The target is an Ig-like domain of rat muscle, skeletal receptor tyrosine protein kinase.

Here is its sequence: PVITTPLETVDALVEEVATFMCAVESYPQPEISWTRNKILIKLFDTRYSIRENGQLLTILSVEDSDDGIYCCTANNGVGGAVESCGALQ

And here is the starting antibody Fv: VH: QVQLQQSGPRLVRPSQTLSLTCAISGDSISTRGVVWSWIRQSPSRGLEWLGRTKYRARFHNDYAVSVKSRITVNPDTSRNQFTLQLNSVTPEDTALYYCAREETEDHSRFLLYWGQGTLVTVSS VL: QSALTQPASVSGSPGQSITISCTGTSSGVRPLESVSWYQQHPDKAPKVLLYDVSERPSGVSSRFSGSKSGNTASLTISGLQAEDQADYHCSSFTSNSQWVFGGGTKLTVL

Predicted structure:
């Protein structure tokens, strides 16, 4: 898979929404996962909204504790996994 | 103890809007991090999650792809309830509708509290 | 056409153990991160039996246990009893963080 839109640093104020985009071109369709500070973000975690088949991560109401490095990883099982990272500040 | 009480019409004509209400007791609809959902059940589709609302500084909604063009979930803090509005219904929308509250334990999610169910028939 | 596949029916005799499987498809459903199981008797709302693969809420019998291996989760009911006759549903999440349910399994106690 190929990440076509690398993550960028996102600036957000407390209580605002913050969004990271990880656009991926892949055949077969990739599995996309997200980490914050190297800790996996679970699909069921209510602090986040994950959409567009994993390509869009939204932090629903930013708190100071949401600071960190966010990474997306795309894997299609054929090629090696690809990763892109950006900071939230 | 949390209880969910459903109300709404049981018969809706095709092309009309289905509207159901879920009244909450023992909890607040604006409890941070808590998720309030609508689910329906039919013989042909089984259990089908429709949409949710959750409060985090403001209400945030998500809808199932299959209904996202027709659905609205409306939280109401003054009445401590949330409603399902499904527009342009067809007989395929005939189902037993449930509201539910998601329980979170160590960031796990499961549907512990369910309303009593409302069977809605879409027929002329 | 559910993203989670369950057998349509299973059966067992009182006192036996039975297992119901729940398998995620390769498309549209991520690895089973947090699988829940629900028991539903006729004309009743579903009742949660297990969450996060194997955790039991308070009040659920230890006869219900869960496991996961690869992309398949399993519900095991030991010491089968007549009241276990019901429909059983598994659930997890899509890659869009939305609930999905399996098609359901009807358990018949012989």
């Amino acid at each position: 898979p190929v990440i076509t839109t690398p993550l960028e640093t996102v600036d957000a104020l407390v209580e605002e929404v913050a969004t990271f985009m990880c656009a991926v071109e892949s055949y077969p369709q990739p599995e996309i996962s997200w980490t914050r500070n190297k800790i996996l973000i679970k699909l069921f975690d209510t602090r986040y909204s994950i959409r567009e088949n994993g390509q869009l991560l939204t932090i629903l109401s930013v708190e100071d504790s949401d600071d960190g490095i966010y990474c997306c990883t795309a894997n299609n099982g054929v090629g090696g996994a690809v990763e892109s990272c950006g900071a939230l500040q | 103890q949390v209880q969910l009480q459903q109300s709404g019409p049981r018969l809706v004509r095709p092309s009309q809007t289905l509207s159901l209400t879920c009244a909450i007791s023992g909890d607040s609809i604006s409890t941070r991090g808590v998720v309030w959902s609508w689910i329906r059940q039919s013989p042909s589709r089984g259990l089908e999650w429709l949409g949710r609302t959750k409060y985090r500084a403001r209400f945030h909604n998500d809808y199932a792809v299959s209904v996202k063009s027709r659905i609205t979930v409306n939280p109401d803090t003054s009445r401590n309830q949330f409603t399902l509005q499904l527009n342009s219904v067809t007989p395929e929308d005939t189902a037993l509708y449930y509201c539910a509250r998601e329980e979170t334990e160590d960031h796990s999610r499961f549907l512990l509290y369910w309303g009593q169910g409302t069977l809605v028939t879409v027929s002329s | 056409q559910s993203a989670l596949t369950q057998p349509a029916s299973v059966s067992g005799s009182p006192g036996q153990s039975i297992t119901i499987s729940c398998t995620g498809t390769s498309s549209g459903v991520r690895p089973l991160e947090s699988v829940s199981w629900y028991q539903q008797h006729p004309d009743k709302a579903p009742k949660v039996l297990l969450y996060d693969v194997s955790e039991r809420p308070s009040g659920v019998s230890s006869r219900f246990s869960g496991s996961k291996s690869g992309n398949t989760a399993s519900l095991t009911i030991s010491g089968l009893q007549a009241e276990d006759q019901a429909d059983y549903h598994c659930s997890s999440f899509t890659s869009n963080s939305q609930w999905v349910f399996g098609g359901g399994t009807k358990l018949t106690v012989l």

Nothing here is measured: structures and binding outcomes alike are computational predictions.

We begin with L:R30G, in CDR-L1. L: and H: mark the binder's light and heavy chains, target residues have no prefix, and each chain is numbered sequentially. The starting design has no reliable placement on the target, so we cannot say what this arginine touches. Predicted affinity diminishes. The glycine variant cannot be placed either, which leaves the loss unexplained, and we keep the starting design.

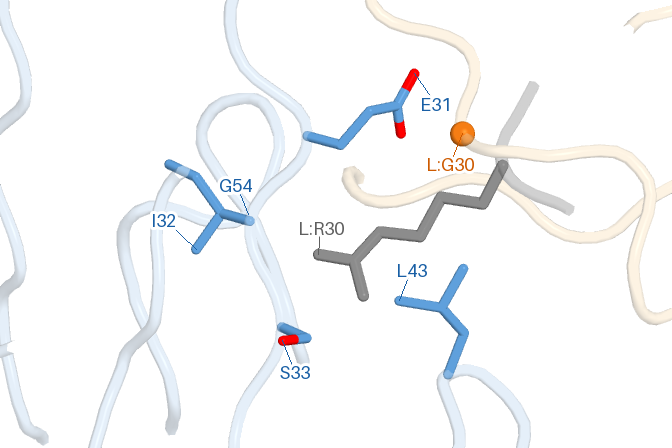
L:R30G near the target's E31, I32, S33, L43 and G54, with the old side chain gray, the new one orange and target residues blue, as in every close-up. Each close-up shows one of several predicted models, with close polar atoms joined by dashes; some don't hold up in repeat predictions, and the text doesn't count them.

Next comes H:S108R, at a CDR-H3 serine whose partners are likewise unknown. The predicted outcome for engagement of the target is a loss. There is still no dependable pose to tell us why, and the serine stays.

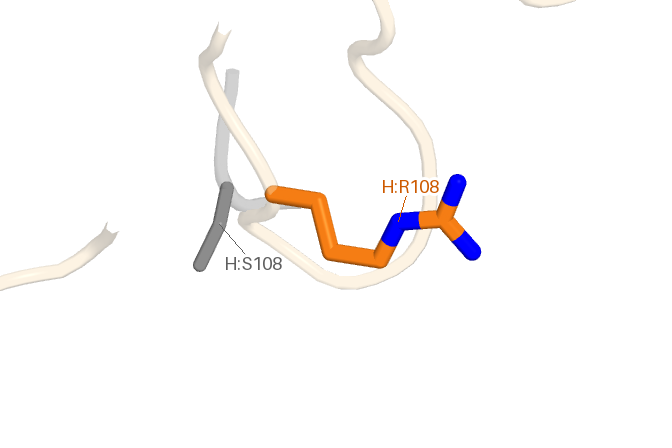
H:S108R, with the old binder laid onto the new pose and no target residue close enough to draw.

Now take L:S97K, which puts a long, positive side chain in CDR-L3 in place of a serine with no assignable contacts. Binding is computed to be weaker. The complex remains too uncertain to suggest a cause, and we set the mutation aside.

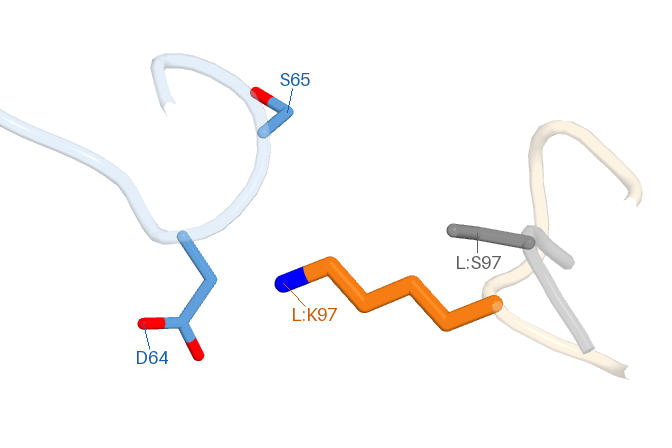
L:S97K near the target's D64 and S65, with the old binder laid onto the new pose.

L:S34M trades a small, polar CDR-L1 residue, again of unknown contacts, for a larger hydrophobic one. The modelled hold on the target is looser. We have no trustworthy interface to interpret, so we continue from the starting design.

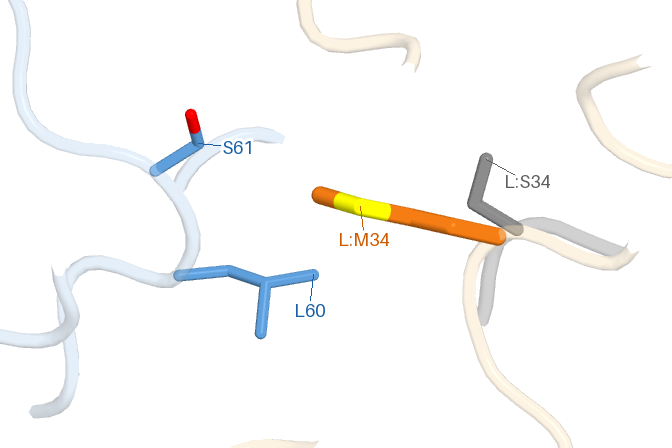
L:S34M near the target's L60 and S61, with the old binder superimposed on the new pose.

Back in CDR-L3, L:N96R replaces an asparagine that we cannot yet locate against the target. This candidate is expected to fall short of the starting design in binding. Added positive charge may not suit this loop, as L:S97K also suggests, but without a settled pose that is a guess. We leave it behind.

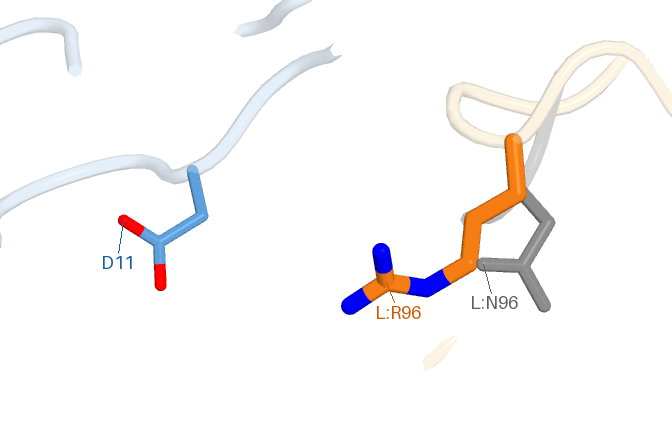
L:N96R near the target's D11, with the old binder laid onto the new pose.

In the same loop, L:Q98E turns a glutamine with undetermined contacts into an acid of nearly the same shape. With it in place, the target is predicted to be engaged better. The binder now takes a credible pose, in which L:E98 forms a salt bridge with the target's R51. That charge pair plausibly helps fix the binder's orientation, and this becomes the best design so far.

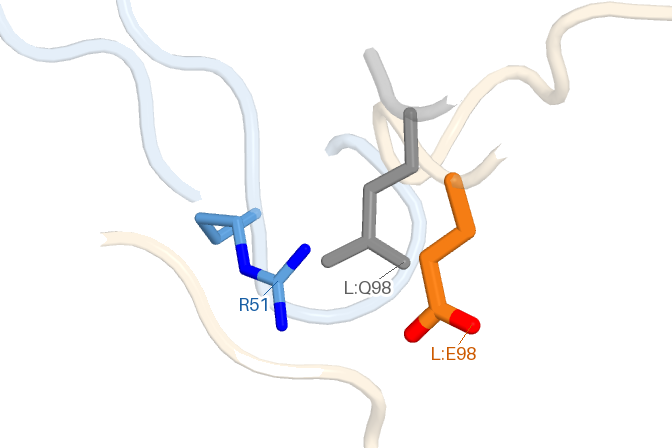
L:Q98E and the target's R51.

On that background we have L:T94N, at a CDR-L3 threonine that only grazes the target's L43. Predicted affinity improves, and we carry the mutation forward. The asparagine touches L43 just as lightly, so the benefit may be indirect. H:R109 gains a hydrogen bond to the backbone of F44, L:R30 settles against L43, and L:E33 against K42. Meanwhile, L:N96 stops packing against N53, and L:S97 loses its hydrogen bond to the backbone of I50.

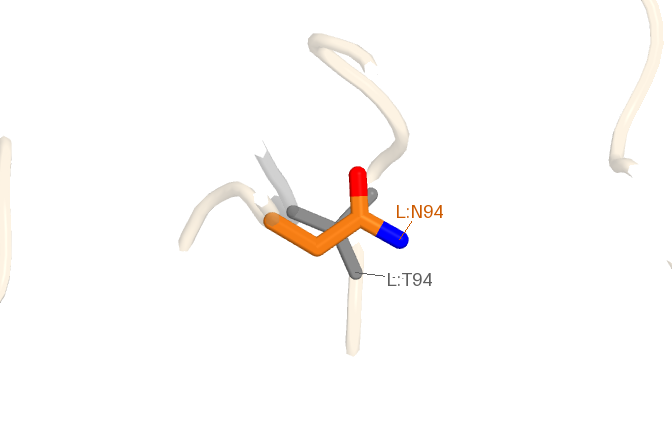
L:T94N, with no target residue near enough to be shown.

Consider L:E98Q, which restores the amide where glutamate pairs with the target's R51. The predicted result is a loss of engagement relative to the best design so far. Glutamine finds no lasting partner, and H:D62 and H:Y63 lose their contacts with R51. New contacts appear, including a salt bridge from H:R56 to E63, but apparently do not compensate. Since the side chains are so alike in size, charge is probably what matters. We keep the glutamate.

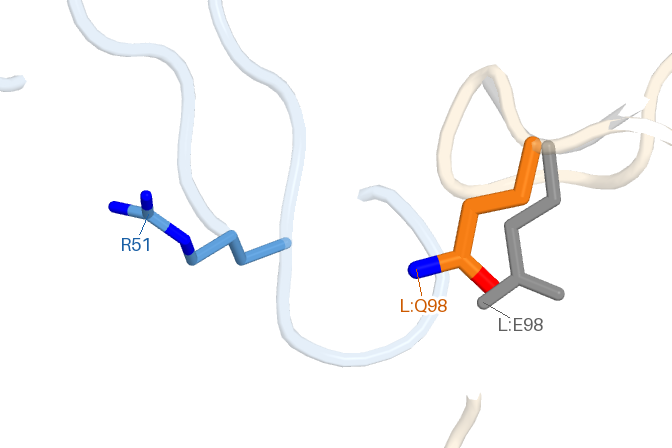
L:E98Q and the target's R51.

H:R52K+L:R30K changes two arginines to lysines. H:R52, in CDR-H2, sits near the like charge of the target's R51, while L:R30 rests on S33 and L43. Computed binding is weaker, and neither mutation is kept. H:K52 merely brushes T46, and L:K30 lies against E31. Nearby, H:K54 and H:R56 lose their packing with L60, and H:R56 pairs with E63 but also approaches the positive R47. Preserving charge evidently need not preserve the interface, though we cannot tell which lysine is responsible.

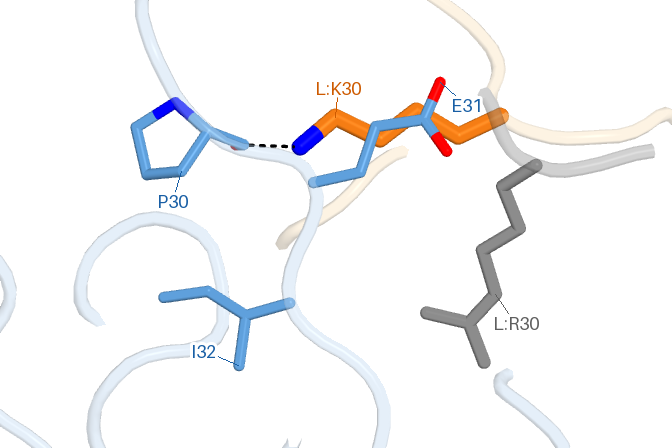
L:R30K near the target's P30, E31 and I32, with the old binder laid onto the new pose.

Now for H:D106E+L:F93L. The CDR-H3 aspartate has no persistent target contact, and the CDR-L3 phenylalanine lies against the target's L43 and F44. The modelled hold on the target is tighter, so both mutations go forward. H:E106 just reaches F44, and L:L93 keeps the same hydrophobic partners. L:S97 shifts its hydrogen bond from the backbone of L43 to that of I50, while L:S34 loses packing with F44 and L:N96 a hydrogen bond to N53. Leucine may fit this patch more comfortably than the ring, but neither mutation is tested alone.

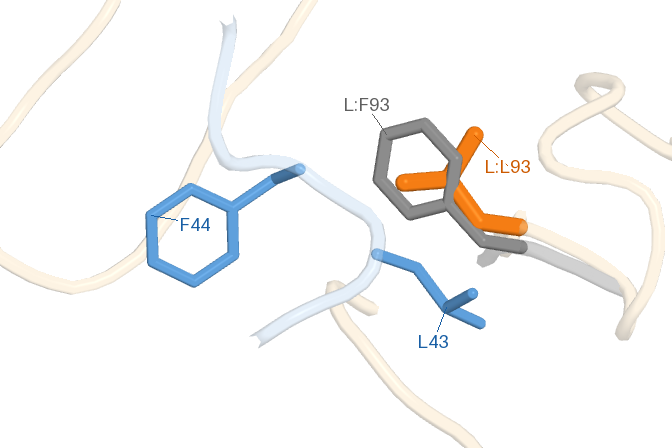
L:F93L beside the target's L43 and F44.

Our next candidate is H:K54I+L:N96D. The CDR-H2 lysine hydrogen-bonds to the backbone of the target's Y48 and leans on L60. The asparagine lies against R51, bonds to it through its own backbone, and also bonds to the backbones of E52 and N53. This variant is expected to surpass the best design so far in binding, and takes its place.

L:D96 keeps the R51 contacts, rests against N53 and bonds to the backbones of N53 and G54. H:I54 hardly reaches L60, but hydrogen bonds form from H:G33 to T46 and from H:R58 to the L60 backbone, and L:S97 switches back to L43. Another acid near R51 makes chemical sense, although the credit belongs to the pair.

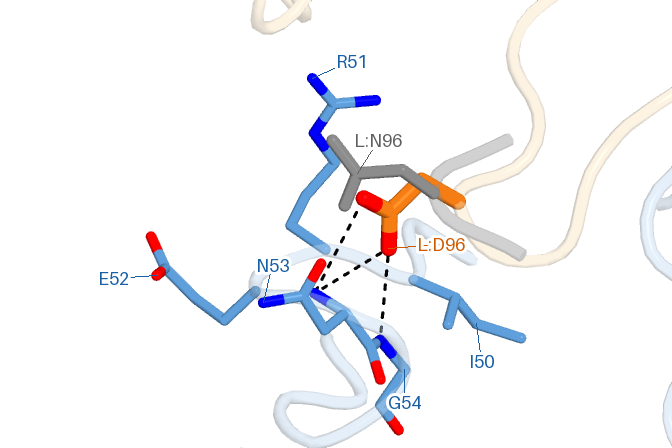
L:N96D beside the target's I50, R51, E52, N53 and G54.

Let's turn to H:R109H+L:S34R. The CDR-H3 arginine hydrogen-bonds to the backbone of the target's F44 and lies across F44 and T46, while the serine only skims F44. With these mutations, the target is predicted to be engaged far worse. Histidine retains only the packing with F44. L:R34 also meets F44, but brings its positive charge close to K42, which loses contact with L:E33. Both the missing hydrogen bond and repulsion could contribute, and we drop the pair.

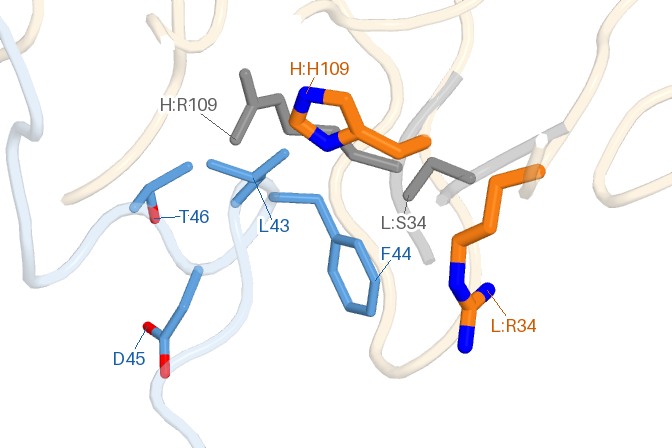
H:R109H+L:S34R with the target's L43, F44, D45 and T46.

L:V29Y puts an aromatic ring in CDR-L1, where valine rests against the target's N75. Predicted affinity is about the same as for the best design so far. Tyrosine lies against E31, N76 and G77 instead, apparently exchanging one contact surface for another of similar worth. We stay with valine.

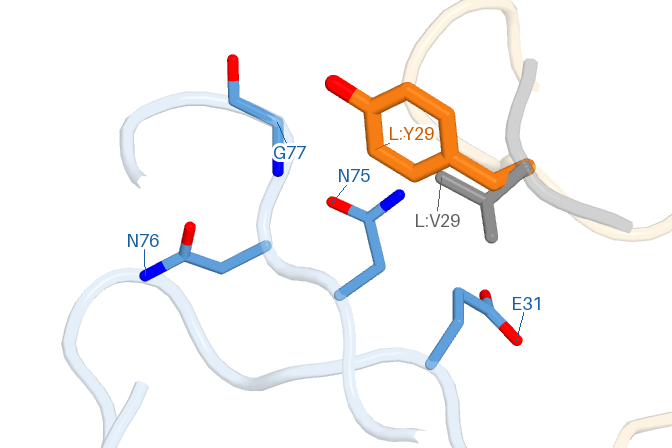
L:V29Y with the target's E31, N75, N76 and G77.

In CDR-H2, H:H60I replaces a histidine that hydrogen-bonds to the target's S49 and nestles against S49 and L60. The predicted outcome is a large loss of engagement. Isoleucine keeps only the L60 contact. H:R58 also loses its hydrogen bonds to the backbones of E15 and L60, and H:D62 its packing with R51. The histidine, which we retain, may both bind S49 and help position its neighbours.

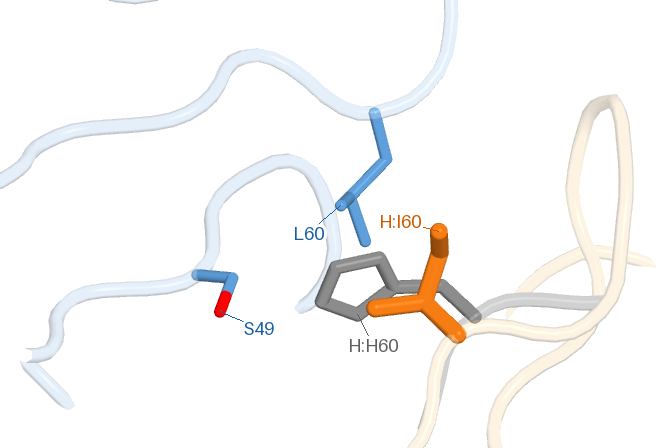
H:H60I beside the target's S49 and L60.

H:H60V puts a smaller branched side chain in place of that same histidine, with its contacts to S49 and L60. Computed binding is far weaker. Valine likewise touches L60 without engaging S49, and the same H:R58 hydrogen bonds disappear. Together, these variants suggest that hydrophobic contact cannot substitute for a flat, hydrogen-bonding ring here. The histidine stays.

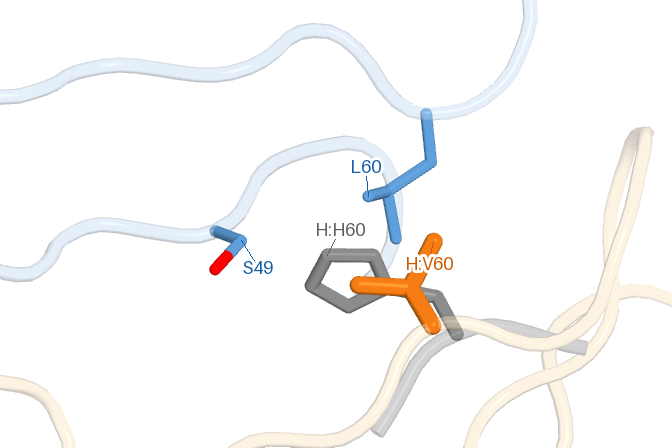
H:H60V beside the target's S49 and L60.

Now consider H:R109W+L:E33M. The arginine, remember, bonds to the target's F44 backbone and covers F44 and T46. The CDR-L1 glutamate lies along K42 and L43 and hydrogen-bonds to the backbones of L43 and F44. The modelled hold is far looser, and we keep neither mutation. Tryptophan spreads over L43, F44 and T46 without the hydrogen bond, and methionine makes no stable contact. This stretch seems to need polar partners for its backbone despite its hydrophobic side chains, though we cannot apportion the loss.

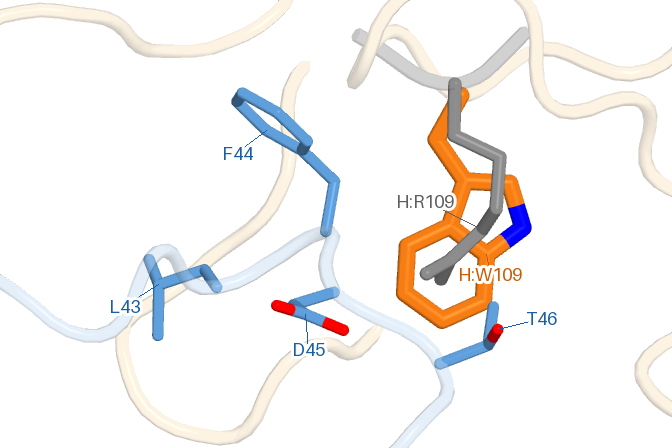
H:R109W with the target's L43, F44, D45 and T46.

H:S108R+L:E98R replaces a serine that lightly touches the target's F44 and the glutamate that packs and forms a salt bridge with R51. The candidate is expected to fall far short of the best design so far in binding, and is not kept. It can no longer be placed reliably on the target. Reversing the charge opposite R51 is a likely cause, consistent with L:E98Q, but H:S108R is unfavorable alone in the starting design and may share the blame.

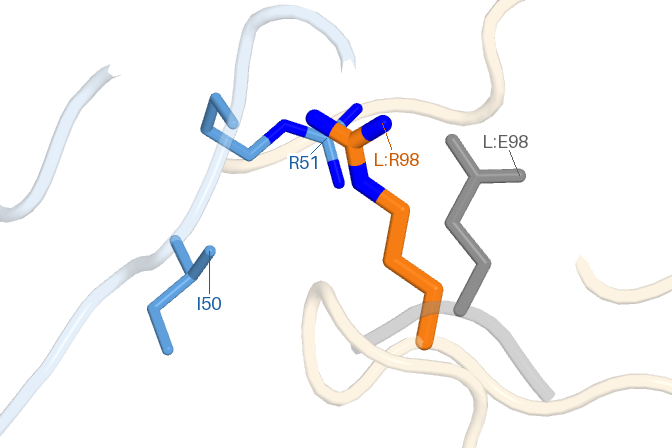
L:E98R near the target's I50 and R51, with the variant laid onto the earlier design's pose.

The best design overall therefore carries H:K54I+H:D106E+L:F93L+L:T94N+L:N96D+L:Q98E. It is predicted to bind far better than the start, with a confidently modelled interface.

Here is its sequence: VH: QVQLQQSGPRLVRPSQTLSLTCAISGDSISTRGVVWSWIRQSPSRGLEWLGRTIYRARFHNDYAVSVKSRITVNPDTSRNQFTLQLNSVTPEDTALYYCAREETEEHSRFLLYWGQGTLVTVSS VL: QSALTQPASVSGSPGQSITISCTGTSSGVRPLESVSWYQQHPDKAPKVLLYDVSERPSGVSSRFSGSKSGNTASLTISGLQAEDQADYHCSSLNSDSEWVFGGGTKLTVL

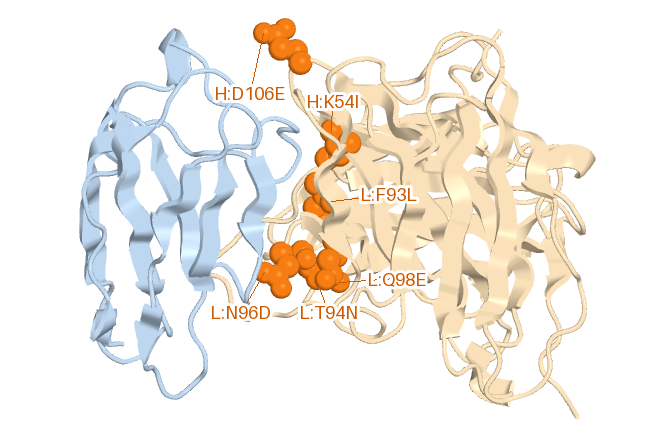
The whole final complex, with the target pale blue, the binder pale orange and the side chains that differ from the start as orange spheres.

So what does this target want from a binder? The predictions favor an acidic CDR-L3 facing the target's R51. Glutamate at L:98 has the clearest support, since it is tested alone in both directions. Aspartate at L:96 fits the same picture, though it arrives together with isoleucine at H:54. Against S49 and L60, they favor histidine at H:60, with H:R58 nearby reaching the target's backbone.

Around L43, F44 and T46, they favor packing combined with hydrogen bonds to the backbone. Leucine at L:93 supplies hydrophobic contact, while arginine at H:109 and glutamate at L:33 supply the bonds. That evidence comes from paired mutations, as does the case for glutamate at H:106. Asparagine at L:94 seems to help indirectly, and L:29 accepts either valine or tyrosine.

The predictions argue against neutralizing or reversing the charge at L:98, putting a branched aliphatic residue at H:60, or trading the backbone's polar partners for hydrophobic bulk. More tentatively, they discourage replacing L:R30, enlarging L:S34, and adding positive charge at H:108, L:96 or L:97.